Sequence edits to a minibinder against a Penicillium salamii serine hydrolase domain-containing protein

Target sequence: MKQFMLPEEPTFAYCTPTKPETCANAIHDLEEFLEIEGPYDGIIGFSLGANFALSWMINKIQKNGNCGQLPFKVGIFFSTADRLLECKETPEKFVAPWNPVEIDGIIDIPTAHIWGTADSHRANSQLASLACDEDNRSIFVHDRGHEVPISAENVISAAKVINRAIARAQGFN

Starting binder sequence: MIVRLRLRWYRRRGPDLEPGTVDPEEGDDDMRLALIIEADDMSEEEIEELIEALIRIFEELDGEPDVESILEIEDDDD

Modelled complex:
Amino acid sequence: MKQFMLPEEPTFAYCTPTKPETCANAIHDLEEFLEIEGPYDGIIGFSLGANFALSWMINKIQKNGNCGQLPFKVGIFFSTADRLLECKETPEKFVAPWNPVEIDGIIDIPTAHIWGTADSHRANSQLASLACDEDNRSIFVHDRGHEVPISAENVISAAKVINRAIARAQGFN
Amino acid sequence: MIVRLRLRWYRRRGPDLEPGTVDPEEGDDDMRLALIIEADDMSEEEIEELIEALIRIFEELDGEPDVESILEIEDDDD
């Protein structure tokens, strides 16, 4: 069954390995937006948006050596869809998936992660959550697909893990 | 595209606490959240459905979301 696979392209529309300057541009555009339109207390990402937000935070932490430079107190991530990307700007501009061991627990602000067992991206959602510190992350896995939860039971459960992350960010846990 | 979601989230107050104007400089009366999505992957209808689902979840947090929908930053001529 194994065959030579065509080169896989990441699904990041703002960021492609064949044009690594687009990743650097996207990062700078996000940073300008946050600076001009901010301050923001937290970030919510869905699908590829969650991927971009998490990848950006990891790049920021790696560049600065700690989470204290992050402009957010809390992160909320739904259905993270792909691998998290390293984007190096210099000298040869480089985009590739992070090695999960290198980034294990590196994000230490409070986070909430919600994904579904029927989502084809569920393994990526689970793997991405490991970049966030175990003592500060909260996880809810539902039985549906690639969605922000809409059923009453799943809405209540998602709210619980989000409330825990927010309460931690405000210093109540 | 970045859609800005402003969430007014109030801590549940006990009967002994002053009204919500007691300590406005702490910044816990309003939380501003930046929603990050990939605009090329979502229709306007899908974005609206996503925001509605988020509001339902945030209503379970005793928060009152105040959503600012910015579909594109450069699209000011509407």

The site centers on a target strand running from Gly42 to Phe46. Strand 2 of the 78-residue binder pairs with it through backbone hydrogen bonds, while binder helix 1 covers a hydrophobic surface that includes target Phe78, Val148, Val155 and Ala159. All structures and binding changes described here are computed from modelled interfaces, not measured.

1. I36P/E38P, in strand 2, increases predicted affinity over the starting design. Ile36 lies against target Ile43 and Gly49 and makes backbone hydrogen bonds to Ile44 and Phe46; Pro36 gives up those bonds and meets target Leu30, Phe33 and Ile43. Position 38 keeps target Tyr14 and trades Ala13 and Leu48 for Gly49. New nonpolar packing or removal of a charge may outweigh the lost pairing, but neither edit is tested alone. Both are carried forward.

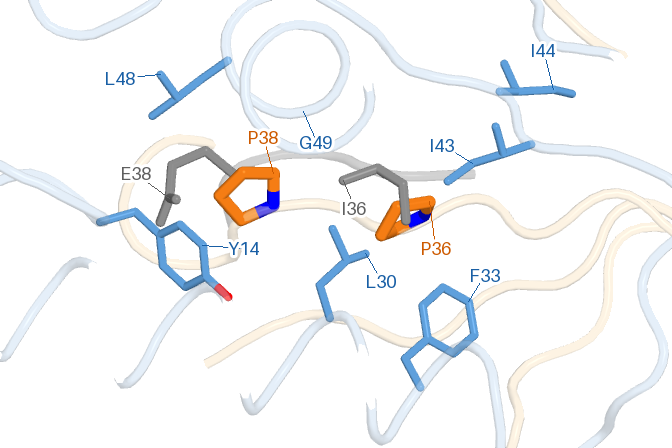
I36P/E38P near target Tyr14, Leu30, Phe33 and Ile43, with old side chains gray, new ones orange and target residues blue. Each close-up shows one of several predicted models, with close polar atoms joined by dashes; the text follows the consensus of the predictions, so the two can differ.

2. E49Q, in helix 1, ranks level with the best design so far. Neither glutamate nor glutamine keeps a contact with the target, so this charge appears to matter little. Glu49 stays.

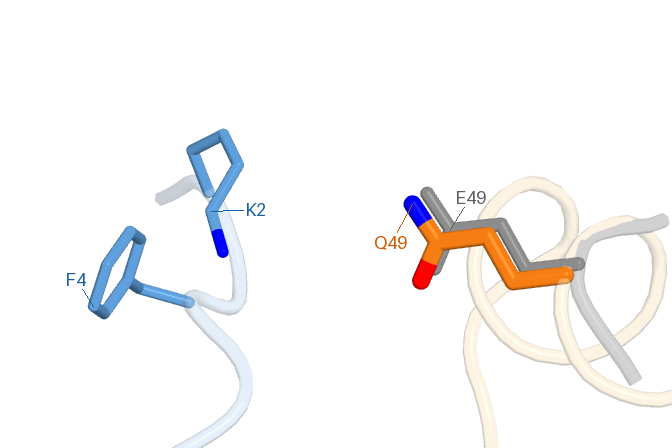
E49Q, shown with target Lys2 and Phe4.

3. L33H, in strand 2, is strongly disfavored by the calculation. Leu33 rests on target Gly42 and Ile44, in the middle of the paired strands. With histidine the binder cannot be placed reliably, so its contacts are unknown. A polar ring probably suits this hydrophobic position poorly, and the leucine is kept.

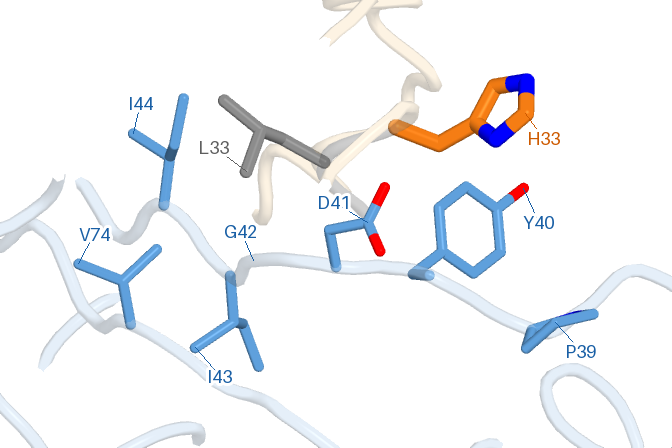
L33H, shown with target Gly42, Ile44 and Val74.

4. With M31K/D41N, predicted affinity is lower. In strand 2, Met31 touches target Asp41 and Ile166, whereas Lys31 retains only the aspartate. The binder's own Asp41, in a loop, lies against target Leu48, which Asn41 merely grazes. The binder also shifts. Either loss of packing could be responsible, and both edits are dropped.

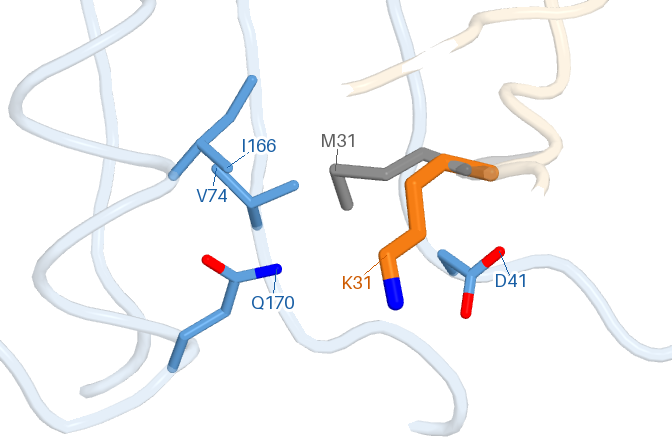
M31K, shown with target Asp41 and Ile166.

5. P36L leaves predicted affinity essentially unchanged. Leucine, which has the backbone NH that proline lacks, restores strand pairing with target Ile44 and Phe46 and reaches Gly49, Phe52 and Ala53. However, it loses target Phe33, and binder Ile2 leaves target Asp29 and Leu30. The gains and losses may cancel; Pro36 remains.

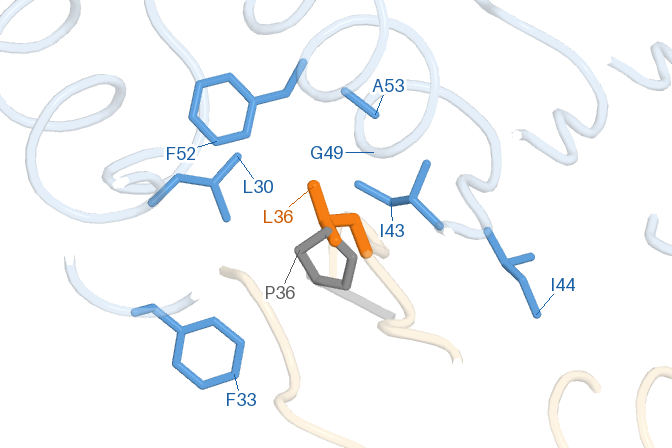
P36L among target Leu30, Phe33, Ile43 and Phe52.

6. E60P, in helix 1, ranks lower and is discarded. Glu60 lies along target Val155, Ile156 and Ala159, whereas Pro60 has no lasting contact and the binder moves. Proline cannot donate a helical hydrogen bond, so distortion of the helix may add to the loss of packing.

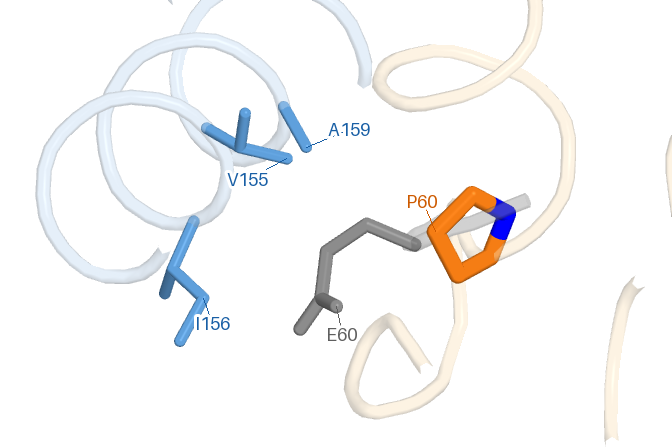
E60P, shown with target Val155, Ile156 and Ala159.

7. P36I/E60N is computed to be neutral and is not adopted. Ile36 regains backbone bonds to target Ile44 and Phe46, while Asn60 only brushes the target helix on which Glu60 rests. The binder shifts, and its Arg4 forms a salt bridge with target Glu37. Either the Glu60 contacts are dispensable or these gains offset their loss.

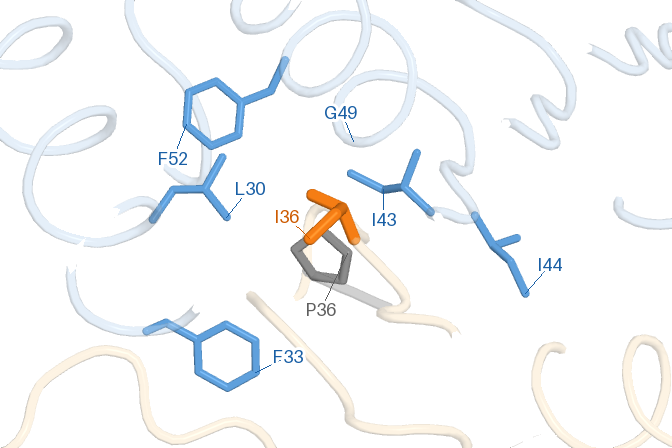
P36I among target Ile43, Ile44 and Gly49.

8. L50N, in helix 1, makes no appreciable difference to the ranking. Asparagine touches target Phe46 and Val148 just as leucine does, and binder Leu54 picks up Val148. The position seems to tolerate a polar side chain despite its hydrophobic partners. Leu50 is retained.

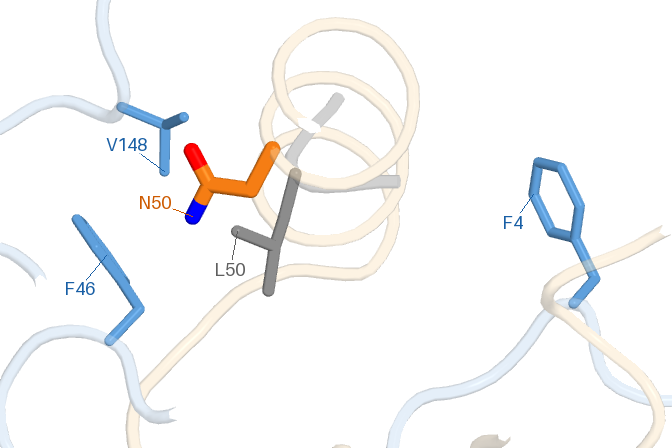
L50N, shown with target Phe46 and Val148.

9. Predicted affinity decreases with M31L/F58Y. Leu31 preserves the methionine's contacts with target Asp41 and Ile166, but in helix 1 Tyr58 loses the hold that Phe58 has on target Ile44, and the binder is displaced. A hydroxyl in a nonpolar environment is a plausible cause, although the two edits are not separated. Neither is kept.

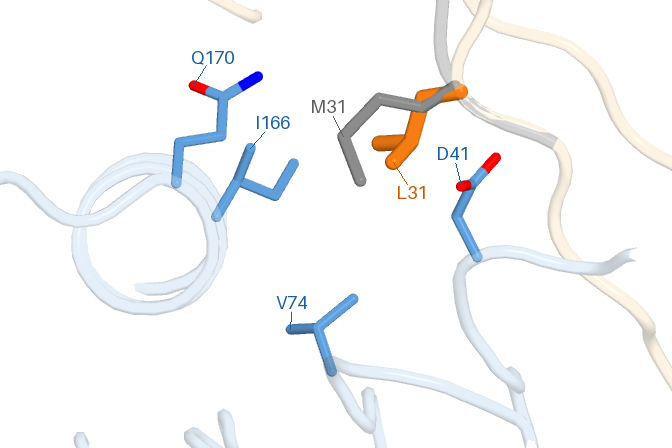
M31L, shown with target Asp41, Val74 and Ile166.

10. L33G/L61T ranks far lower than the best design so far. Lacking a side chain, Gly33 loses target Ile44 and only skims Tyr40 and Gly42. In helix 1, Thr61 keeps target Ala159 but no longer reaches Asn163, and the binder changes position. The result fits a need for hydrophobic bulk at position 33, as L33H suggests, though Thr61 may contribute. Both leucines stay.

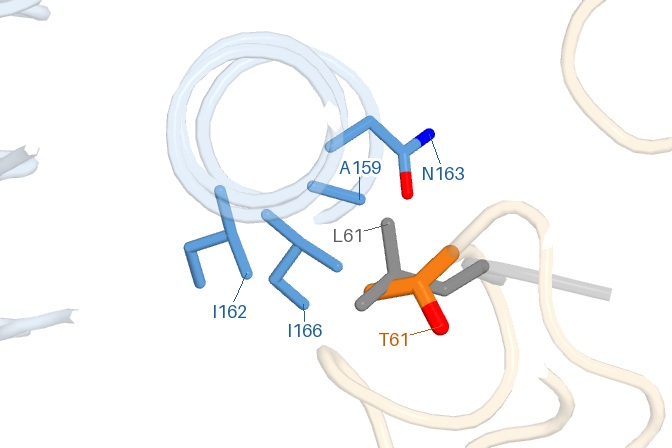
L61T, shown with target Ala159, Ile162 and Asn163.

11. The calculation is indifferent to R56Q, in helix 1. Arginine and glutamine alike sit at the fringe of target Ile150 and Val155, which suggests that neither contributes much. The edit is not carried forward.

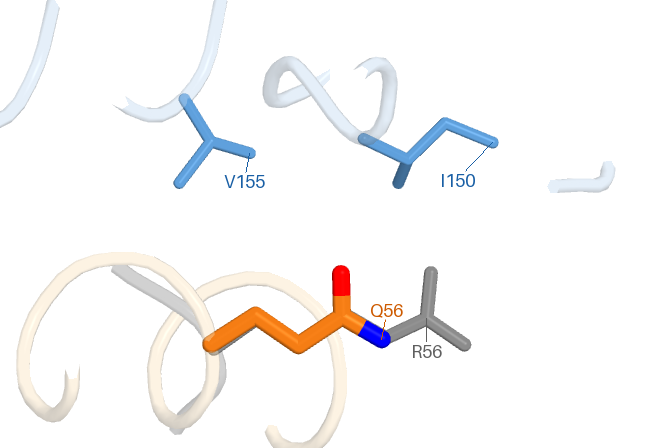
R56Q, shown with target Ile150 and Val155.

12. L54M/R56V, both in helix 1, is computed to be unfavorable and is set aside. Met54 keeps the leucine's contacts with target Ile44 and Phe78 and adds Val148, while Val56 settles against target Val155. Binder Pro36 loses target Phe33, but the contacts do not clearly explain the decline. Methionine's flexibility or valine's low helix propensity might play a part.

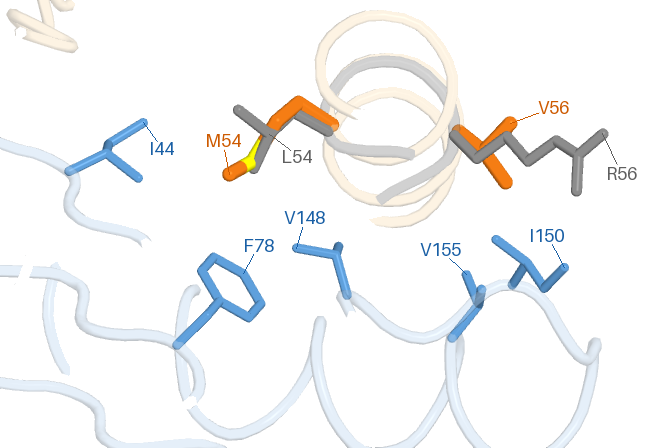
L54M/R56V among target Ile44, Phe78, Val148 and Val155.

13. R4Y, in strand 1, is favored by the calculation. Arg4 forms a salt bridge with target Glu32 and leans on Phe33. Tyr4 gives up the bridge, lies against target Asp29, Leu30 and Phe33, and hydrogen-bonds to Asp29 and the Leu30 backbone, while binder Ile2 leaves those two residues. An aromatic ring with a polar tip appears to suit this partly hydrophobic, partly acidic helix. With both prolines retained, this becomes the best design so far.

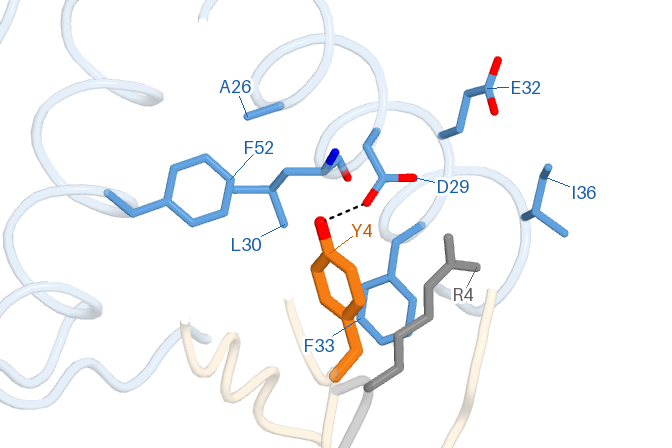
R4Y, shown with target Asp29, Leu30, Glu32 and Phe33.

14. For A34I/P36I, in strand 2, predicted affinity is lower. Ile34 adds target Phe33, Ile43 and Phe72 to the alanine's contacts, and Ile36 recovers backbone pairing. Yet the binder shifts, and its Tyr4 loses the hydrogen bond to target Leu30. The added bulk may push the binder out of a better arrangement. Neither edit is retained.

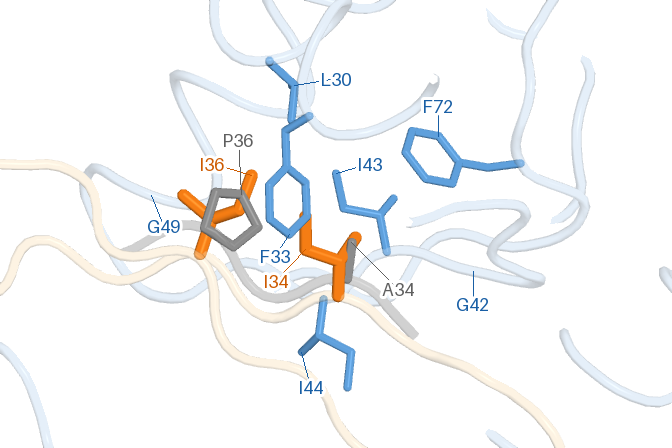
A34I/P36I among target Leu30, Phe33, Ile43 and Phe72.

15. R56H/D78N ranks about even with the best design so far, which stands. His56 remains marginal, just reaching target Val155, and the binder's last residue has no persistent target contact as either aspartate or asparagine.

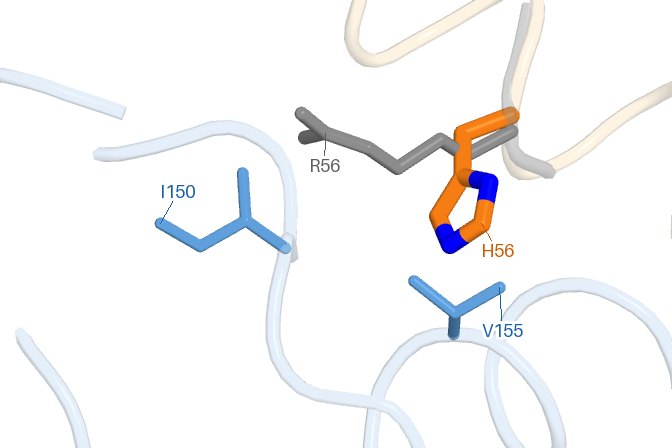
R56H, shown with target Ile150 and Val155.

16. Predicted affinity holds steady with D30I/L50V. Binder loop position 30 hardly engages target Asp41 with either side chain. Val50 maintains the leucine's contacts with target Phe46 and Val148, again pointing to a tolerant position. The edits are not taken up.

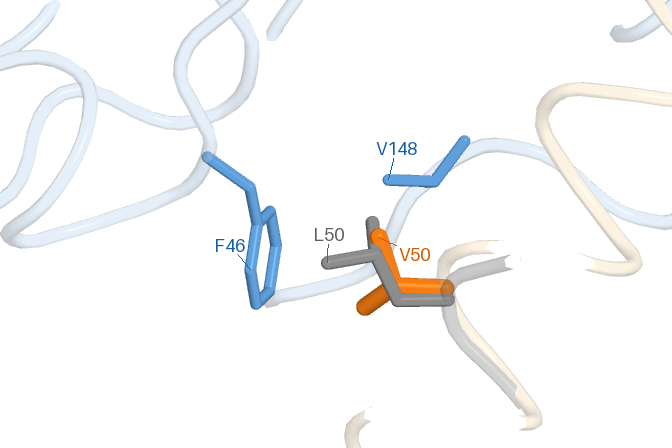
L50V, shown with target Phe46 and Val148.

17. R6Q, in strand 1, is neither favored nor disfavored. Arg6 forms a salt bridge with target Glu37 and rests on Tyr40; Gln6 stays on Tyr40 and hydrogen-bonds to it instead. One polar interaction may substitute for the other, and Arg6 is kept.

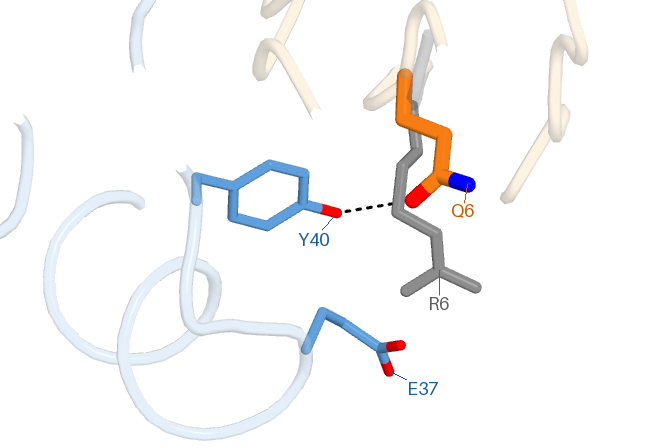
R6Q, shown with target Glu37 and Tyr40.

The best design overall is design 13, which carries R4Y/I36P/E38P. It ranks far higher than the starting design, and its interface is predicted with confidence.

Final binder sequence: MIVYLRLRWYRRRGPDLEPGTVDPEEGDDDMRLALPIPADDMSEEEIEELIEALIRIFEELDGEPDVESILEIEDDDD

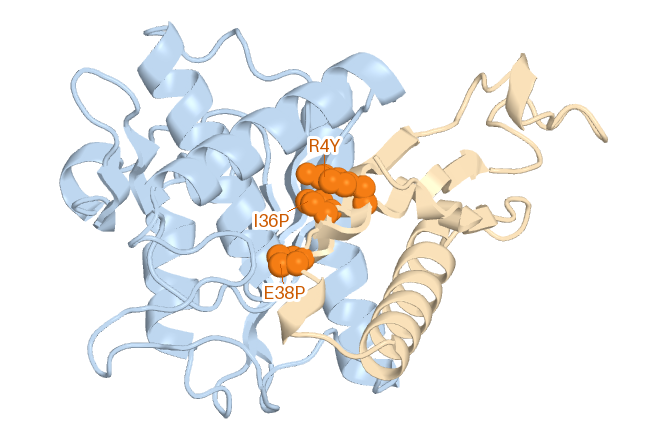
The final complex, with the target pale blue, the binder pale orange and side chains that differ from the start as orange spheres.

The predictions favor a binder that pairs its backbone with the target strand through residues 32 and 34 and covers the surfaces on either side. On one side, binder Leu33, Leu35 and Phe58 meet target Ile44, while Leu54, Ile57 and Leu61 extend the hydrophobic face across target Phe78 and the helix bearing Ala159. The clearest requirement is at position 33, where both designs lacking leucine rank far lower. On the other side, the calculation prefers tyrosine at binder position 4, for packing and hydrogen bonding at target Asp29 and Leu30, and favors prolines at 36 and 38 as a pair, although leucine serves equally at 36. Binder positions 6, 30, 49, 50 and 78 tolerate the replacements tried, and 56 accepts glutamine or histidine.

The predictions argue against histidine at binder position 33 and proline at helical position 60. Paired edits, with less certain attribution, also caution against shrinking Leu33 and Leu61, enlarging Ala34, or replacing Met31, Asp41, Leu54 or Phe58 in the binder. Extra contacts or fuller strand pairing do not by themselves raise predicted affinity for this target.